Design review: a minibinder against photoactive yellow protein

A proline in a loop near the N terminus of photoactive yellow protein marks the site addressed here. Around it lie the first residues of the target chain, a tyrosine and an arginine on separate helices, and the basic C-terminal end. The binder is a helical protein of 86 residues. All structures and changes in binding described here come from computation, not measurement.

Target sequence: MEIIPFGSADLDNILAREPQRAEYLPFGAVLLDRTGTILKYNRAEGGIANRNPADVIGKNFFNEIAPCAKGKRFHGEFLRFHQTGQVNVMFDYKFAYKGANVGVKIHMKSQPDGQSCWLFVKRV

Starting binder: NESEEEKKYNKKAVEMIAELKEKYKDNPKKFLIGLIQILGSMNRKNAEKVLRKAFPGLSEKDVKRLIKIFYKLYKYDVEELERLLQ

Computed backbone of the complex, before any changes:
Amino acid sequence: MEIIPFGSADLDNILAREPQRAEYLPFGAVLLDRTGTILKYNRAEGGIANRNPADVIGKNFFNEIAPCAKGKRFHGEFLRFHQTGQVNVMFDYKFAYKGANVGVKIHMKSQPDGQSCWLFVKRV
Amino acid sequence: NESEEEKKYNKKAVEMIAELKEKYKDNPKKFLIGLIQILGSMNRKNAEKVLRKAFPGLSEKDVKRLIKIFYKLYKYDVEELERLLQ
């Protein structure tokens, strides 16, 4: 078994071939459609956010699950993906998880078909 | 049901640590980096349970001390950790 580092260029291709590997990545992984509906949500992100991954599938990430993501930088980059089907950026952010602001590094990367977008989230 | 999901997650983490130990038995620095990634990514309560189960000889005090260290080291990229731990 090999640990996949945060920011790996090949991560989305690995997850396309072996989607179950997202579940146990050593950082948060959330897959969103073009409107922000959650398609996948892994165990590490659930641990950070204190949420059961199964309970959030099908809900809107921005409107129902993580309103703090409506901040200018995060939401602005997602709007580019919504409009163009394309995003690949890495930036620092703070999420308001219950009881604390948590510093994170975000890697937001659209899938090649432009219909979904990974959010990879690492606590810093 | 939450207890069962938590048990499954923790059991998988222990299995991943055992696999990592075997894979890197001749490279303890890479084993340590992998351990930091697994345990640093987990919430504290689960990380302590997993570390204790994976290393049953550790005291409760040592488990808590090591998890604090792993949380601090988790902030670094893997490449940075490789340089730091030479």

In the starting model, binder helix 1 runs past target Met1, Tyr24 and Arg43. Helix 2 covers target Ile3 and the proline, Pro26, while helix 4 meets target Lys122, Arg123 and Val124. Each step mutates the parent sequence, meaning the best design so far, and is judged against it.

Step 1. As a result of K12L and Y76T, much of the predicted affinity toward the target is lost. In the parent sequence, Lys12 on helix 1 rests against target Tyr24, and the backbone of loop residue Tyr76 hydrogen-bonds to target Lys122. The variant cannot be placed reliably on the target, so there are no new contacts to read, and either mutation could be responsible. Both are dropped.

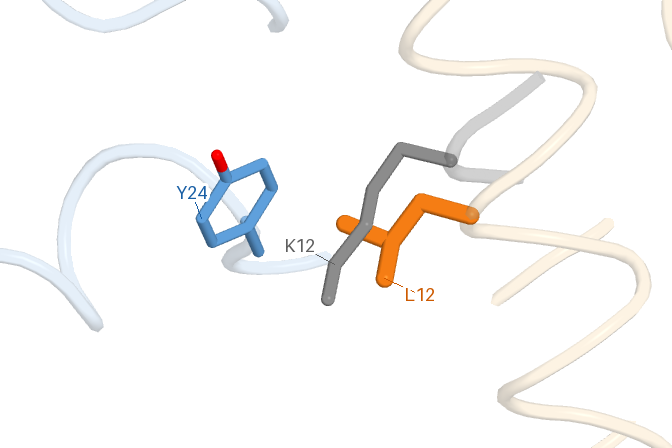
K12L beside target Tyr24, with the old side chain in gray, the new one in orange and target residues in blue. Throughout, dashed lines are the polar contacts of just the one model drawn; the text counts only contacts that most of the models share.

Step 2. A change is made to the binder, S41G, and the predicted outcome is a steep decline in binding. Ser41 on helix 2 sits against target Pro26, and with glycine there the model settles on no clear binding mode. Removing the side chain may leave a gap at the proline, and glycine's flexibility may also weaken the helix. Serine stays.

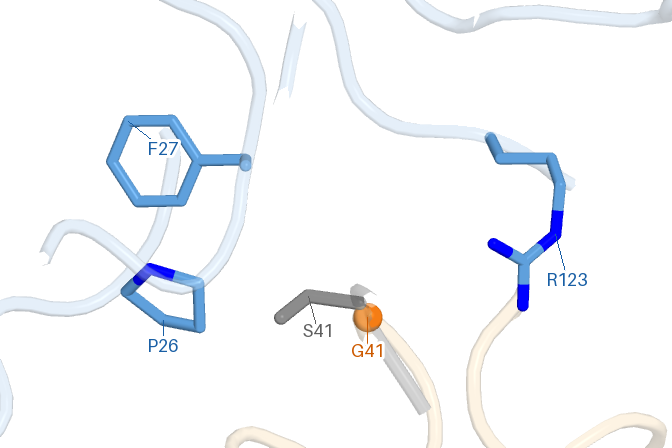
S41G with target Pro26, Phe27 and Arg123.

Step 3. Against the parent sequence, Q37W likely loses on binding by a wide margin. Gln37 on helix 2 lies against target Ile3 and Pro26, and tryptophan keeps both while reaching target Pro5. Elsewhere, binder Leu20 meets target Ile3 and binder Tyr9 gains a hydrogen bond to target Arg43, but binder Glu5 loses its salt bridge to that arginine. The contacts do not readily explain so large a loss, though the bulky ring may shift how the binder sits. Glutamine is retained.

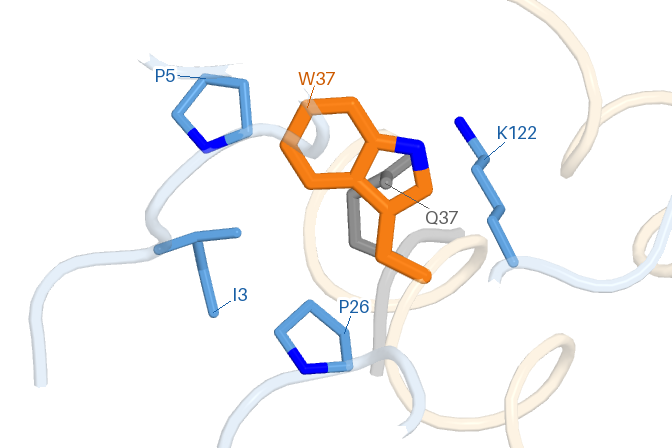
Q37W among target Ile3, Pro5, Pro26 and Lys122.

Step 4. With M16K and S41G together, predicted affinity falls sharply. Met16 on helix 1 originally makes a nonpolar contact with target Met1, and binder Ser41 touches target Pro26, but the variant has no dependable placement. S41G does comparable damage alone, so the effect of the lysine cannot be read. The parent sequence is unchanged.

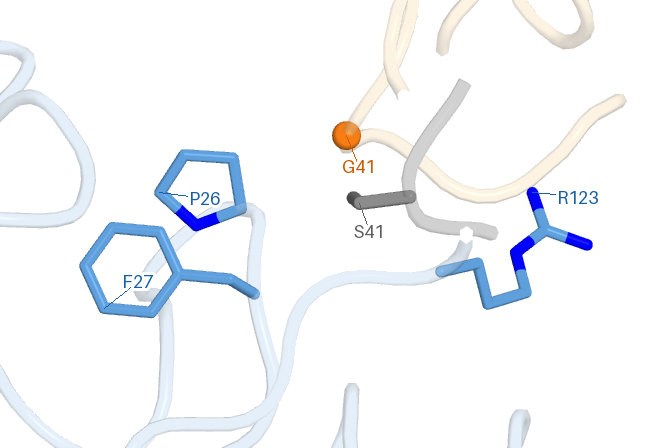
The S41G mutation of this pair, near target Pro26, Phe27 and Arg123.

Step 5. The binder receives S41N and N43Y, and the computed outcome is a large decline. Before mutation, binder Ser41 meets target Pro26, and binder Asn43, in the loop after helix 2, only grazes target Gly47. Afterward, no convincing complex emerges. Asparagine may be too large for the space at the proline, although the tyrosine could also interfere. Neither is kept.

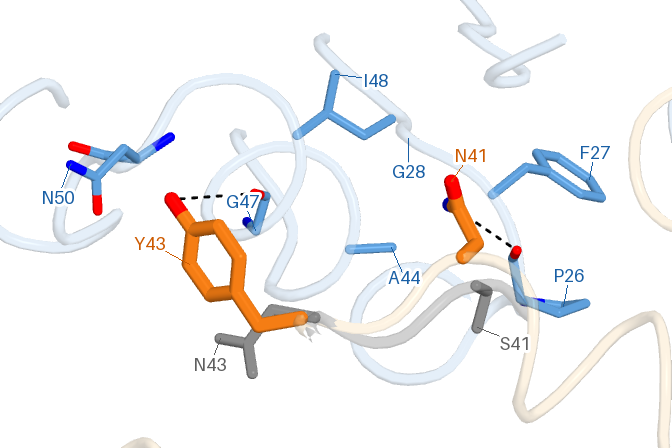
S41N and N43Y with target residues including Pro26, Phe27, Ala44 and Gly47.

Step 6. Compared with the parent sequence, the pair N46D and K53R is predicted to win on binding. Both positions are on helix 3 and start without a lasting target contact. Asp46 now forms a salt bridge with target Arg43, while binder Arg53 remains unengaged. On helix 1, Glu6 lies against the same target arginine and takes over the salt bridge from Glu5, and Glu19 hydrogen-bonds to the backbone of target Met1. The added charge pairing is a plausible cause, though the mutations are not tested separately. Both enter the parent sequence.

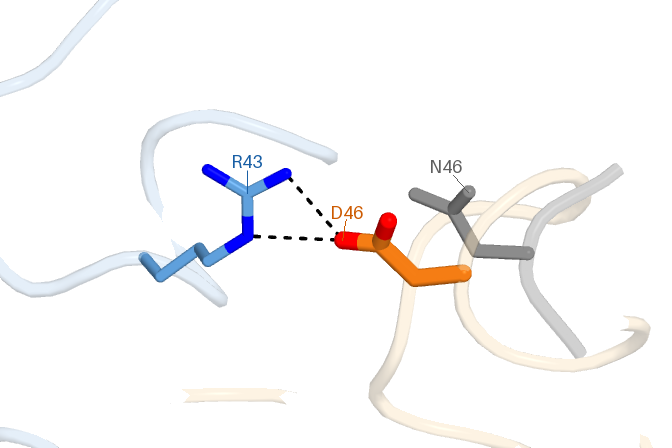
N46D and target Arg43.

Step 7. As a result of M16L and N43S, predicted affinity is essentially neither gained nor lost. Binder Leu16 covers target Met1 as methionine does, suggesting that either nonpolar side chain serves. Binder Asn43 brushes target Arg43 and Gly47, whereas serine brushes only the glycine. The salt bridge from binder Glu6 to target Arg43 disappears with no evident net cost. The mutations are not carried forward.

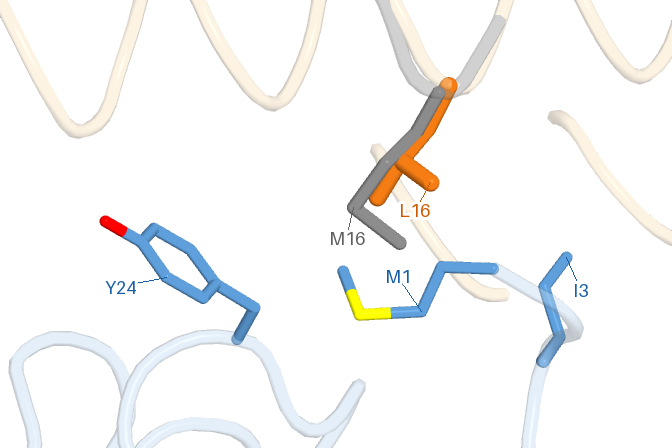
M16L with target Met1, Ile3 and Tyr24.

Step 8. The mutations D46Y and Y71W are made, and modelled binding declines severely. Binder Tyr46 gives up the aspartate's salt bridge to target Arg43 and finds no steady partner, and binder Glu6 also lets go of that arginine. On helix 4, Trp71 lies against target Arg123, which Tyr71 scarcely reaches. The loss of acidic partners for target Arg43 probably outweighs anything the larger ring adds. The pair is discarded.

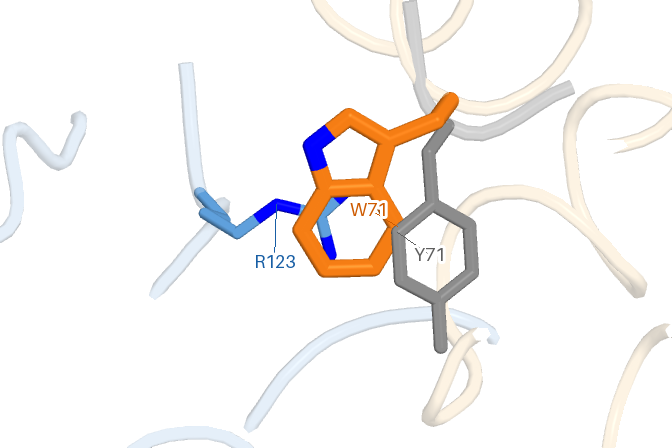
Y71W next to target Arg123.

Step 9. Against the parent sequence, N43E with Y71W likely wins on binding. Binder Glu43 settles against target Gly47, where asparagine makes only a glancing contact, and it adds negative charge near target Arg43. Binder Trp71 again turns a marginal contact with target Arg123 into real packing, a good use of a broad aromatic face beside a cation. Binder Glu6 loses its packing against target Arg43 but keeps the salt bridge. Neither mutation can take sole credit, but the result points to D46Y as the liability in step 8. Both N43E and Y71W are carried forward.

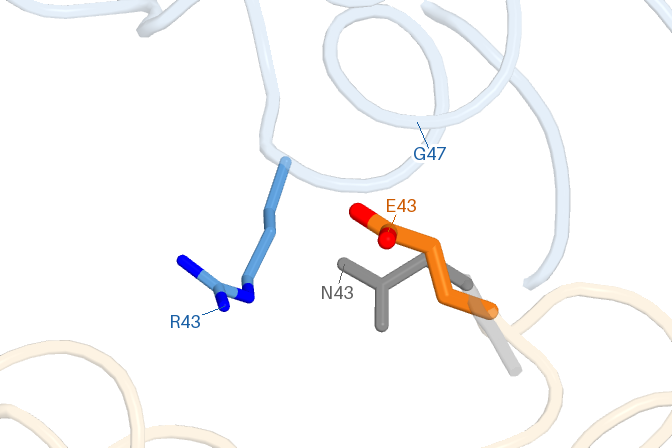
Binder mutation N43E with target Arg43 and Gly47.

Step 10. With S41M, a great deal of predicted affinity is lost. The small Ser41 of the binder fits against target Pro26, whereas the methionine variant yields no trustworthy arrangement of the two proteins. Taken with the glycine and asparagine variants, this suggests a tight space that needs a side chain but admits very little bulk. Serine remains.

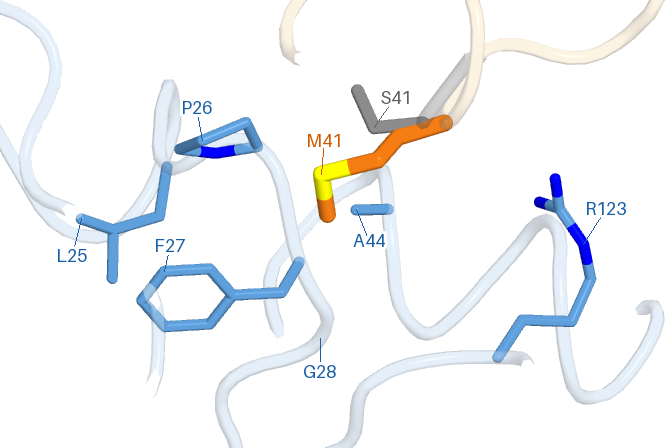
S41M laid onto the earlier design's pose, with target residues including Leu25, Pro26, Phe27 and Ala44.

Step 11. The binder is changed by W71R, and the expected outcome for binding is a decline. The ring that lies against target Arg123 gives way to a positive charge close to it, and binder Tyr74 also loses its packing on that residue. Charge repulsion and lost aromatic contact are both reasonable explanations. Trp71 is kept.

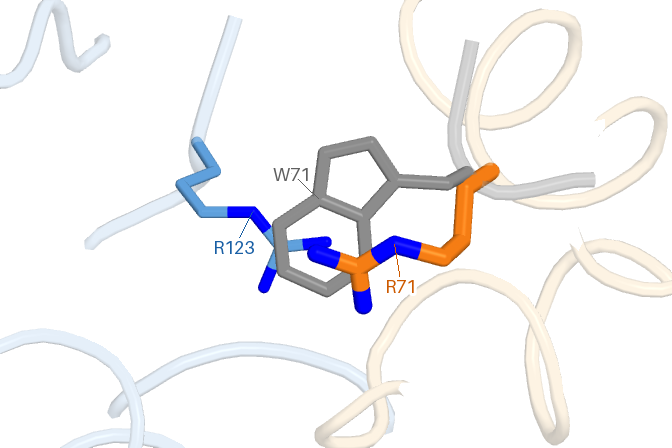
W71R beside target Arg123.

Step 12. Set against the parent sequence, E48K likely ties on binding. Neither glutamate nor lysine at this helix 3 position holds a contact with the target, which presumably explains why reversing the charge matters so little. The parent sequence stands.

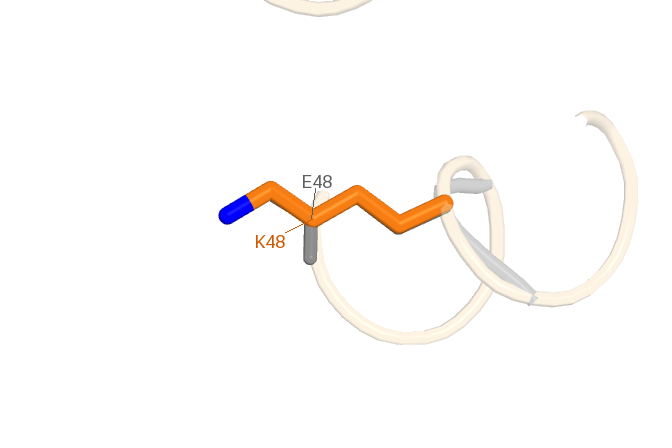
E48K, with no target residue near enough to be drawn.

Step 13. As a result of Y76D, computed affinity drops steeply. Binder Tyr76 hydrogen-bonds to target Lys122 through its backbone, which aspartate could in principle also do, yet the variant's position on the target becomes uncertain. The contacts therefore do not explain the loss. The ring may support the loop after helix 4, an idea that also fits the threonine variant in step 1. Tyrosine stays.

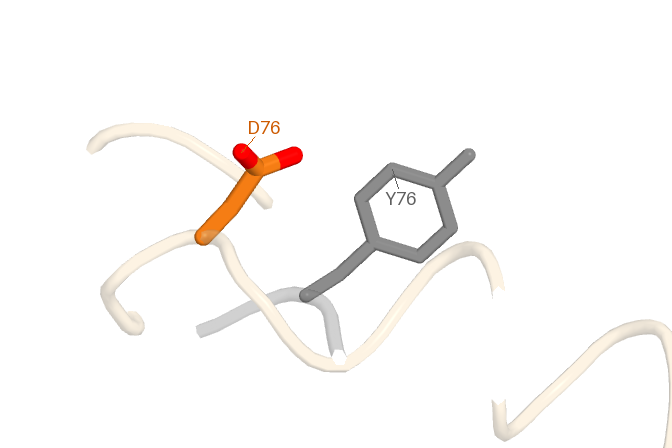
Y76D, with no target residue within drawing range.

Step 14. The mutation S41F is introduced, and the predicted outcome is a large decline. A rigid ring replaces the binder serine that touches target Pro26, and no well-defined complex results. Crowding is the likely cause, as with methionine, and a more hydrophobic side chain does not appear to compensate. The mutation is dropped.

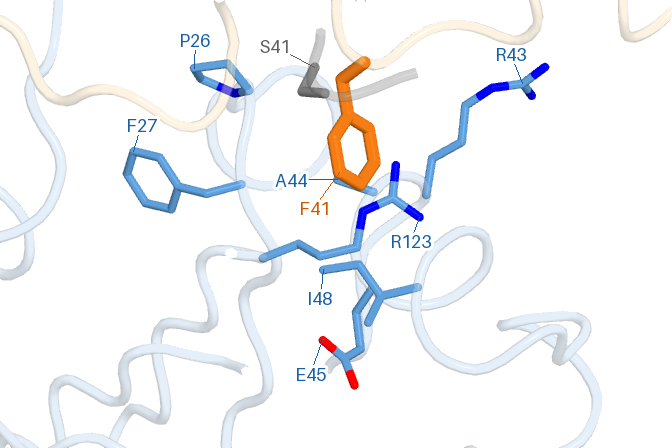
S41F among target residues including Pro26, Phe27, Ala44 and Ile48.

Step 15. Against the parent sequence, A13K is predicted to win on binding. Ala13 on helix 1 has no stable target contact, while lysine lies along target Tyr24 and hydrogen-bonds to its backbone. Lysine seems suited to both jobs, since its hydrocarbon stem can cover an aromatic ring and its amine can reach a carbonyl. As the only mutation, it earns the credit and joins the parent sequence.

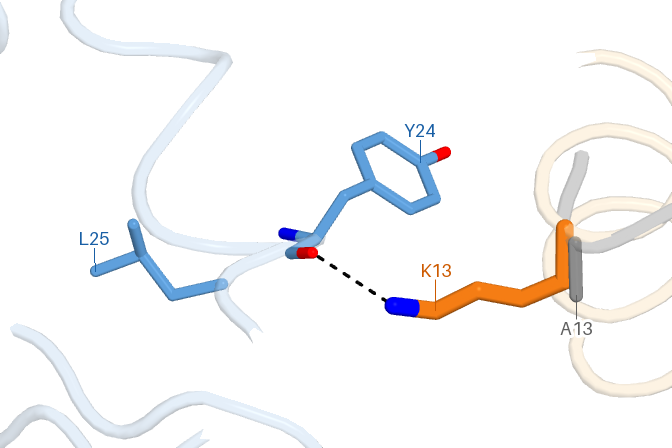
A13K with target Tyr24 and Leu25.

Step 16. Following E43G and R53E, predicted affinity is lost. Glycine in the binder loop gives up the glutamate's contact with target Gly47, while binder position 53 has no steady contact before or after. The missing contact and a looser loop are the more direct explanation, but an effect of the charge reversal on helix 3 cannot be excluded. Neither mutation is adopted.

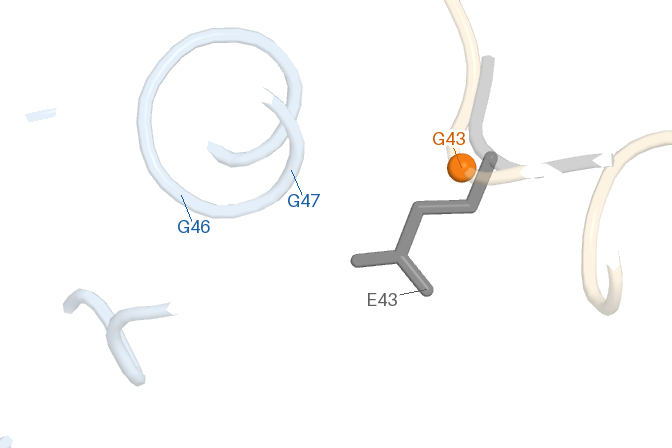
E43G near target Gly46 and Gly47.

Step 17. The binder takes I38V and K75W, and modelled binding declines greatly. Val38 on helix 2 still touches target Ile3, and Trp75 on helix 4 still touches target Val124. The losses appear elsewhere: binder Lys13 no longer lies on target Tyr24, binder Asp46 loses its salt bridge to target Arg43, and the backbone of binder Trp71 loses a hydrogen bond to target Arg123. Such scattered changes suggest that the whole binder shifts, through either mutation or both. The pair is not kept.

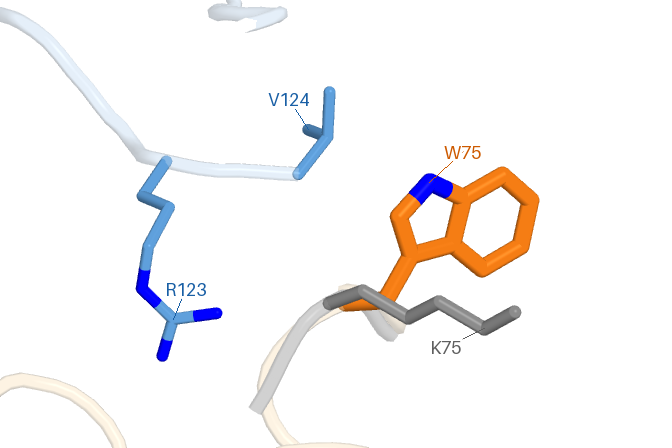
K75W with target Arg123 and Val124.

The best design overall is the one from step 15, carrying A13K, N43E, N46D, K53R and Y71W. It is predicted to bind far better than the starting design, and its interface is modelled with confidence.

Final binder: NESEEEKKYNKKKVEMIAELKEKYKDNPKKFLIGLIQILGSMERKDAEKVLRRAFPGLSEKDVKRLIKIFWKLYKYDVEELERLLQ

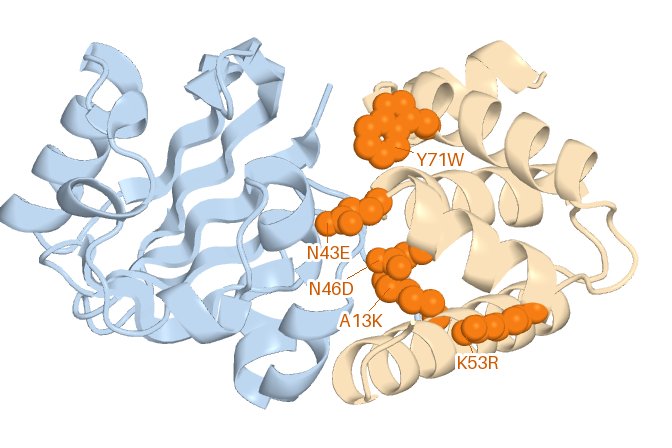
The whole final complex, with the target in pale blue, the binder in pale orange and the side chains that differ from the start as orange spheres.

At the center of the site, the predictions favor keeping the original close fit over target Ile3 and Pro26, made by binder Gln37, Ile38 and Ser41. Serine at 41 fares far better than every smaller or larger replacement tried, and tryptophan at 37 is disfavored despite its added contacts. Binder Tyr76 is also worth preserving, even though it meets the target through its backbone. Binder Tyr74 links target Pro26, Lys122 and Arg123 in the model, but no mutation tests it.

The predicted gains come from around that center. They favor acidic side chains at binder positions 43 and 46, facing target Gly47 and Arg43, a large aromatic at 71 against target Arg123, and a lysine at 13 along target Tyr24. Only the lysine's gain over the starting residue is shown in isolation. Methionine or leucine at binder position 16 appears adequate for target Met1, and position 48 accepts either charge. The models argue against resizing binder residue 41, placing a positive charge at 71, combining valine at 38 with tryptophan at 75, or leaving target Arg43 without an acidic partner.